The target is an arylesterase from Ruminococcus, or possibly one domain of that enzyme. The site lies mostly on its loops and combines aromatic side chains, charged residues and exposed backbone. The binder was a small helical protein of 84 residues.

Target sequence: MKRILVFGDSNTWGFDPERFDRYPEEVRWTSLLQNDLSNDALILEEGLNGRTTAFDDPGCAGRNGLAALPAILEANQPLDAAVIMLGTNDCKSVFHATSEQITAGMEKCLTKILDYVSAENILLISPFYLGEAALNFGNDERSLAVSRELKEAYKALSDKYGTAFLAASDVTEAGKVDGQHLTPEGHRALYEAVLKVMKKRL

Starting binder: RDYPESYEEMEEDVIETARAYERGEADEAALIKALNQYAGGVIDGVKLDDPELLGEVRALAESPSPELRKRAELLLRFRDRVPR

Here is the predicted structure of the unmutated complex.
């Protein structure tokens, strides 16, 4: 049985912005992936609302992804593959982040994962673009612009390290409710895309 | 337009707007906007601990406005959450 770490934020955890709760299992892309892979793999889910690549959130402890990674990697080894999708929360206005700073944080996360997983078995996912509704939820116009820059920046990172790559913006968009969370349809689209990439590596 | 630069500014904005709304000096749309900005932090685990803010949010949970009640109730549901 292959062991696959899935490391991410609220879009990995499966937050439903209409209900302020977790989507049911049959909706979440990580659960759909586990069900399809069945006995071939175990999905080790590590989604956390508010997780960033490497920023400390001044209002919420424990959201720095890079800081959390060493313990998570050690606790879940051995790992055969890893999937990482982060950067949406890094775009928030409170961080004043550029796409370069976010990408540098992601690079540090990747180098930690590389101590446990071969590059060809790491899937780097650039997050989908923030939608206009995100302007009402701690984002500004620069947040939206930065979110659109991550696809190209993360593709370059993936090329540099030899990882697999998926742009979530190519397969889904942010839901209209808050401009920053997946819809059930988005969860299904992301599941299908991730499955396609990961089956080639299992 | 100016967006809040910190969660403290978002908290202050909610308090000030809620009081203005109670006095008839701000409309419901202004208060909903302030609550939504702060809600982004609560969704991500910012704790609703300030007694002055908590008092205003609890009062809104009793509002005759269905939209204000809904938003206040959502915020109170996530009060004192710990990271998973």

All the structures and effects described here were computed, with the binding interface judged in predicted complexes, and none was measured. Each mutant was compared with the parent, meaning the best design up to that point.

The first edit was V46T, in a binder loop where valine packed against target G59. Introduced into the parent, it produced a predicted loss in binding. The mutant could not be placed on the target with confidence. Threonine has nearly the shape of valine but trades a methyl for a hydroxyl, so the position may need a fully nonpolar side chain.

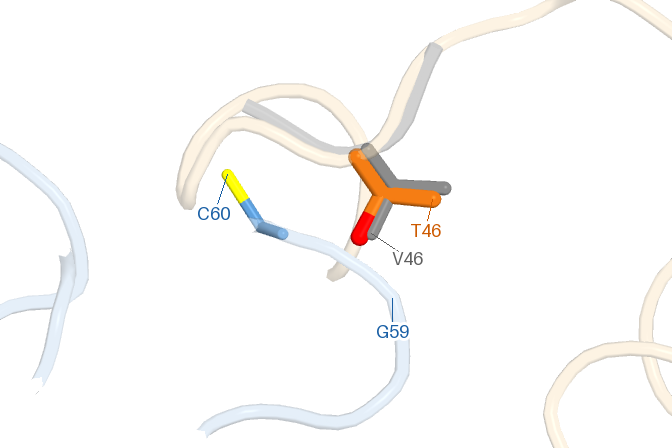
V46T is shown near target G59 and C60, with the old side chain gray, the new one orange and the target's residues blue. Only one of the repeated predictions is pictured each time, with dashes for its possible hydrogen bonds; some don't hold up in repeat predictions, and the text doesn't count them.

D44E lengthened an acidic side chain in binder helix 2. The aspartate formed a salt bridge with target K92 and hydrogen-bonded to the backbone of target G50, while its own backbone bonded to target R63. Against the parent, D44E likely lost on binding, and no reliable complex emerged. Since the charge was unchanged, the extra methylene probably carried the carboxylate past the spot where it could serve both K92 and G50.

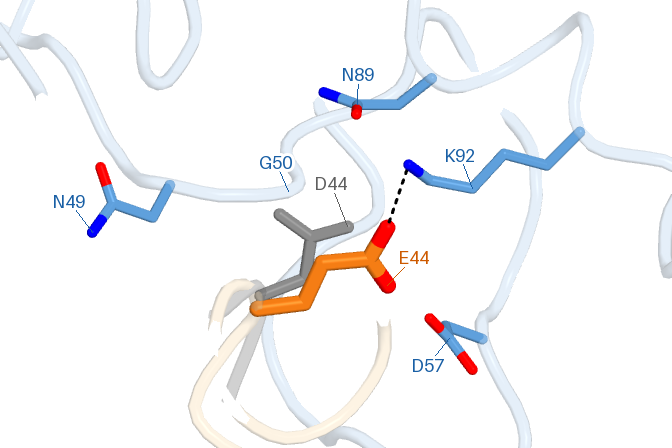
D44E is shown among target N49, G50, D57, N89 and K92.

R84Q changed the binder's C-terminal residue, which had no lasting contact with the target. Swapping it in left an equally good binder in the prediction. Glutamine also stayed clear of the target, so the charge here seemed to matter little, and the parent was kept.

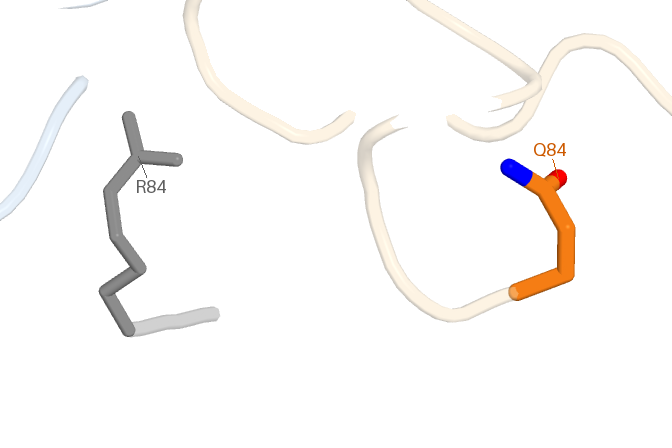
R84Q is shown with no target residue close enough to draw.

A39L enlarged a helix 2 alanine that only grazed target F20. With A39L, the binder was expected to bind less tightly, and its placement became uncertain. Leucine beside a phenylalanine is often favorable, but here there may have been no room for it.

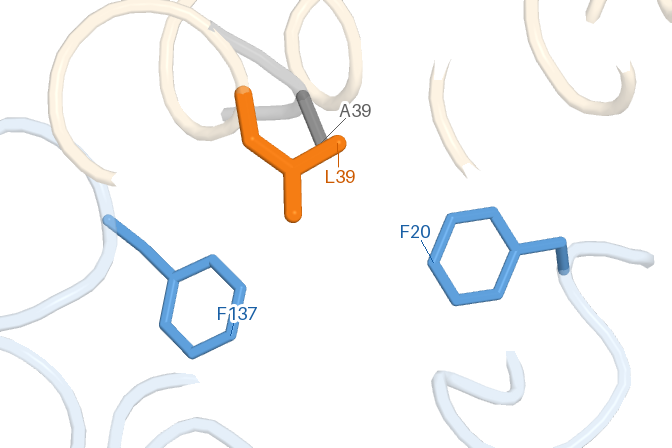
A39L is shown with target F20 and F137.

N36L replaced a helix 2 asparagine that lay against target F137. The mutant was predicted to bind less avidly than the parent. Without a dependable model of the complex, the cause was unclear, though the flat amide may have fitted against the ring better than a branched leucine could.

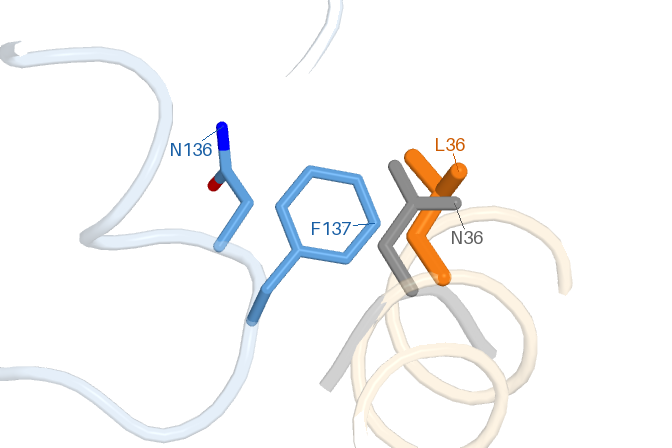
N36L is shown beside target N136 and F137.

P83Q altered the binder's tail, where proline just brushed target R63. Introduced into the parent, it produced a large predicted gain in binding and was carried forward. The glutamine made no steady contact itself, but binder Y7 gained a hydrogen bond to target K92, and binder A39 settled against target F20. Removing the rigid proline may have let the binder seat better, although the local contacts did not explain so large an effect.

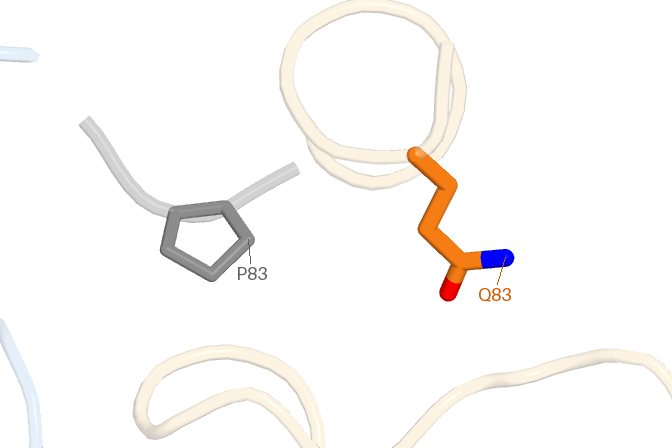
P83Q is shown with no target residue near enough to appear.

Y7N shortened a helix 1 tyrosine that hydrogen-bonded to target D57 and K92 and packed against target D57, G59 and V94. Against the parent, now carrying Q83, it likely lost on binding by a wide margin. No convincing bound arrangement was found. Asparagine can form hydrogen bonds too, but it presumably lacked both the reach and the broad packing surface of tyrosine.

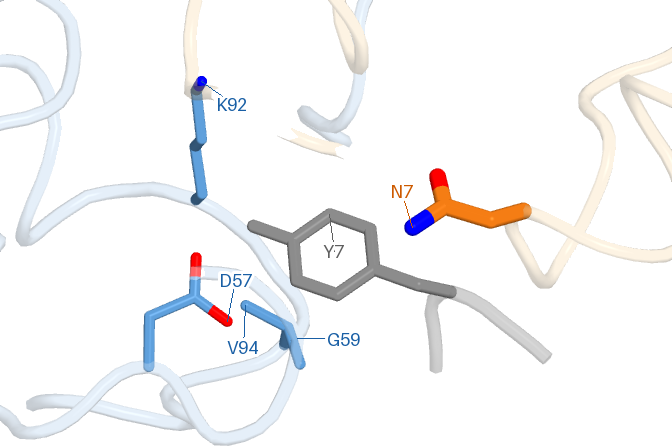
Y7N is shown with target D57, G59, K92 and V94.

L75W put a large ring in binder helix 4, where leucine lightly touched target F20. Swapping it in left a much weaker binder in the prediction, with no trustworthy position on the target. Tryptophan may have crowded F20 or disturbed the packing of the binder's own helices.

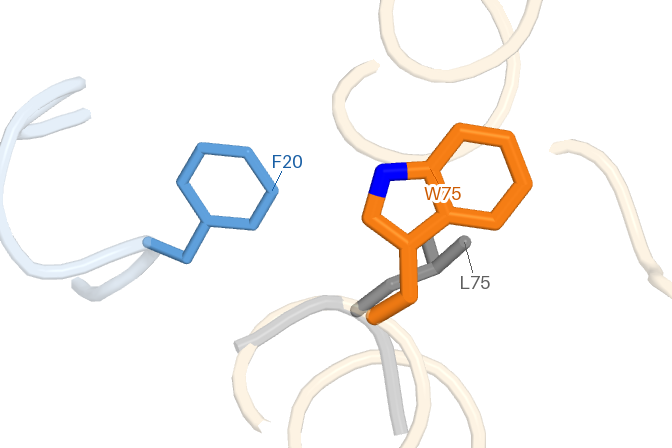
L75W is shown next to target F20.

G45Q added a side chain to a binder loop glycine that skimmed target G59, C60 and R63. With G45Q, the binder was expected to bind far less tightly, and the complex could not be modelled reliably. Glycine allows close approach and backbone angles that other residues resist, and either property could have mattered just after D44.

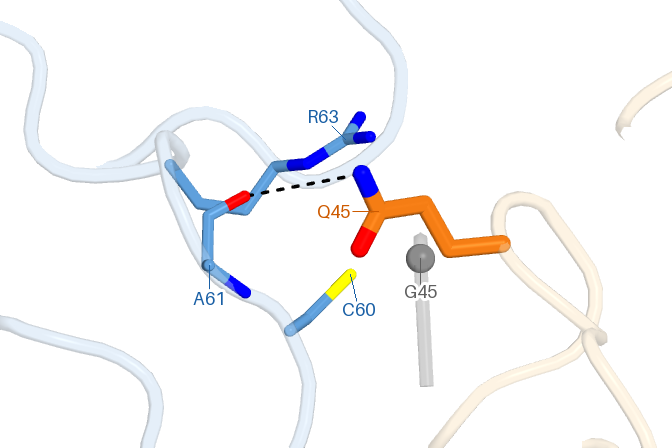
G45Q is shown near target C60, A61 and R63.

F78Y added a hydroxyl to a helix 4 ring that packed against target F15 and F20. The mutant was predicted to bind more avidly than the parent, and it took the parent's place. Tyrosine kept the aromatic packing and added a hydrogen bond to target N49. That bond probably outweighed two losses in this model: the backbone bond from binder I43 to N49 and the packing of binder V46 on target G59.

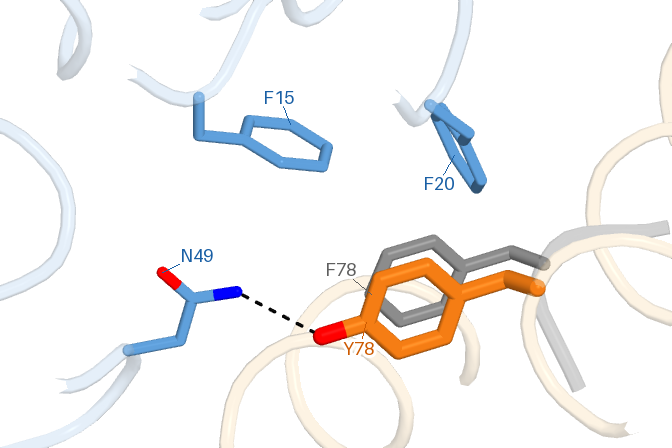
F78Y is shown with target F15, F20 and N49.

A39G removed the methyl group that by now rested on target F20. Introduced into the parent, it produced a large predicted loss in binding and left the binding geometry unresolved. Glycine gives up that contact and also tends to destabilize helices. Together with A39L, this suggested a space sized for alanine.

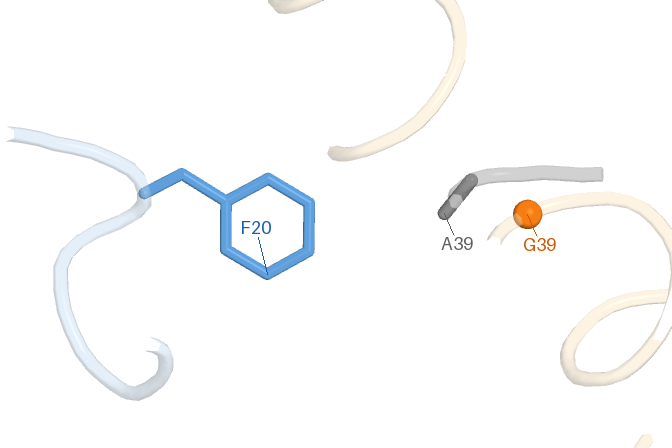
A39G is shown beside target F20.

L75V shortened a leucine that in this parent packed on target F20. Against the parent, it likely lost heavily on binding. Valine still reached F20, and the I43 and V46 contacts returned, but binder Y7, Q37 and L74 lost packing on target C60, N136 and R19, respectively. The binder seemed to have shifted. With both a larger and a smaller residue faring badly, leucine may have set the spacing against F20.

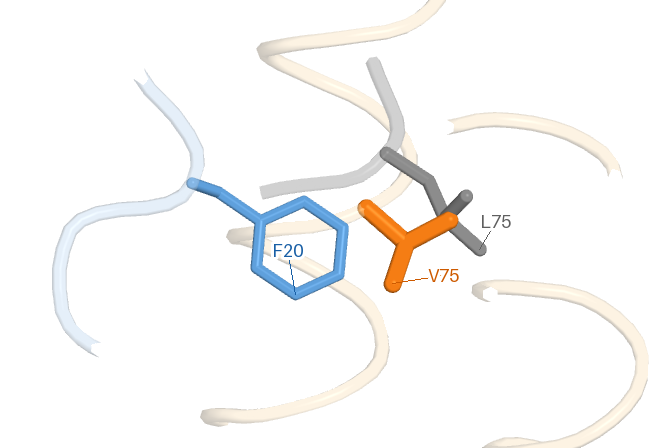
L75V is shown against target F20.

V82F enlarged a residue at the end of helix 4 that had no regular contact with the target. Swapping it in gave a stronger predicted binder, which became the parent. The new ring packed on target W13 and D21, while binder Y3 lost its packing on target L135. Phenylalanine was apparently long enough to cover aromatic surface that valine could not reach.

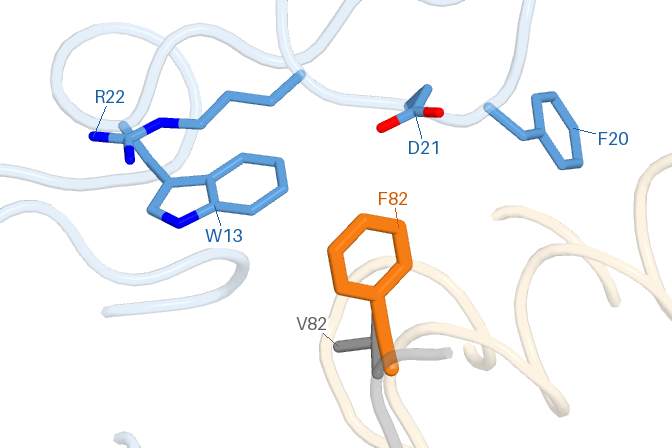
V82F is shown with target W13, F20, D21 and R22.

Q37N shortened a helix 2 glutamine that hydrogen-bonded to the backbone of target L135 and G138. It also packed on target N136 and shared a backbone-to-backbone bond with it. With Q37N, the binder was expected to bind less tightly. Asparagine kept only the bond to G138, and although binder K33 gained a hydrogen bond to target N136, binder Y7 lost its bond to target K92. The shorter amide probably could not span the same backbone groups.

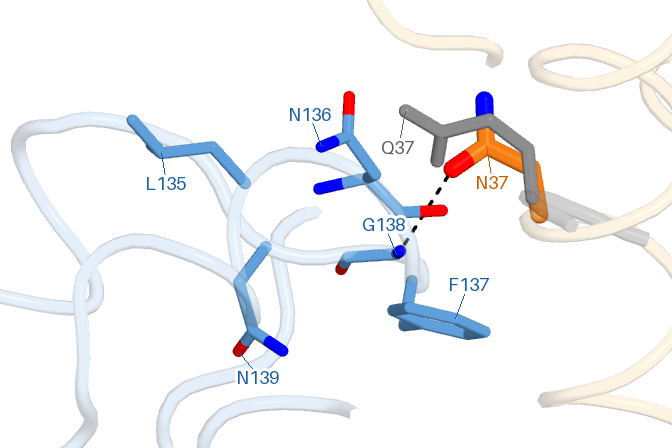
Q37N is shown along target L135, N136, F137, G138 and N139.

V46S changed the loop valine, which now made only glancing contact with target G59 and C60. The mutant was predicted to bind far less avidly than the parent, and it found no well-defined seat. Both hydroxyl-bearing replacements had thus fared worse. Given how little valine touched the target, its nonpolar bulk may have served mainly to hold the binder's loop in shape.

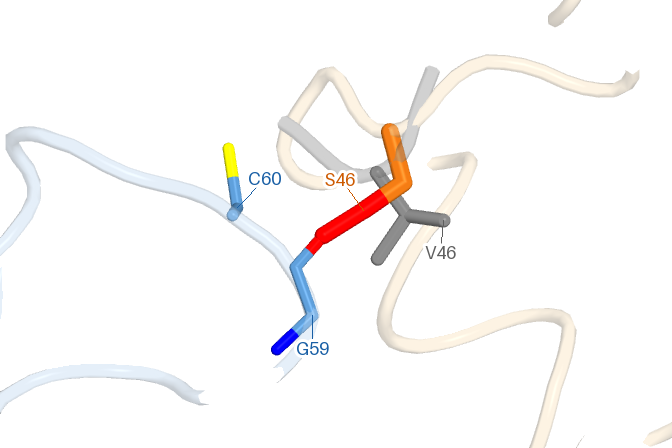
V46S is shown near target G59 and C60.

E28P changed a helix 2 glutamate that made no persistent contact with the target. Introduced into the parent, it produced no net change in predicted binding and was not kept. Proline likewise stayed off the target, though binder R71 picked up packing on target F20. The first turn of a helix often tolerates proline, which may explain the neutral result.

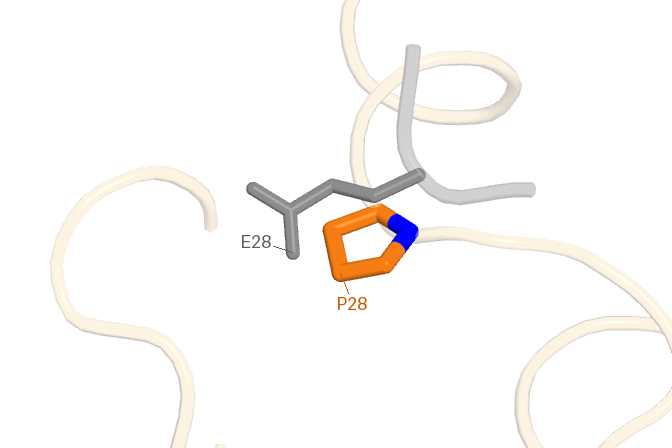
E28P is shown with no target residue within drawing range.

The best design overall was P83Q+F78Y+V82F, predicted to bind far better than the start and modelled with a confident interface. In that model, binder R81 also formed a salt bridge with target D21, and the backbone of binder I43 was again bonded to target N49.

Final binder: RDYPESYEEMEEDVIETARAYERGEADEAALIKALNQYAGGVIDGVKLDDPELLGEVRALAESPSPELRKRAELLLRYRDRFQR

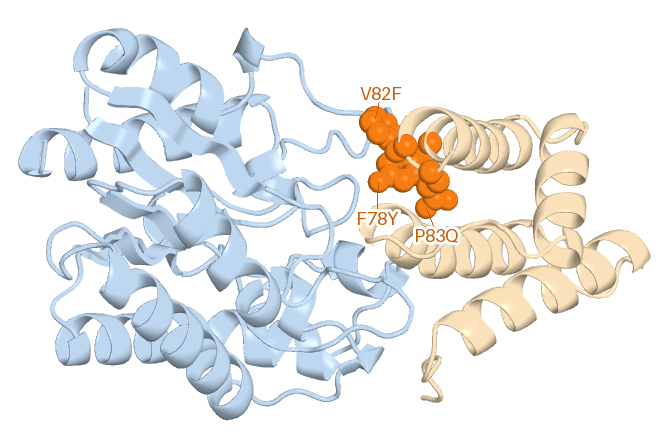
The final complex is shown with the target pale blue, the binder pale orange and the side chains that differ from the start as orange spheres.

The predictions favored a close nonpolar fit around target F15 and F20, supplied by binder A39, I43, L74, L75 and Y78. Within that patch they preferred alanine at 39, leucine at 75 and a tyrosine at 78 whose hydroxyl reached target N49. Phenylalanine at 82 extended the packing to target W13. The polar contacts needed the proper length: binder Y7 for target D57 and K92, binder D44 for target G50 and K92, and binder Q37 for the target backbone from L135 to G138.

The models also favored keeping binder N36 against target F137, keeping G45 and V46 in the binder's loop, and having glutamine rather than proline at 83. Binder positions 28 and 84 tolerated the changes tried. They argued against resizing the residues at 39 and 75, putting a small polar side chain at 46, or changing the reach of the hydrogen-bonding side chains, even by a single methylene.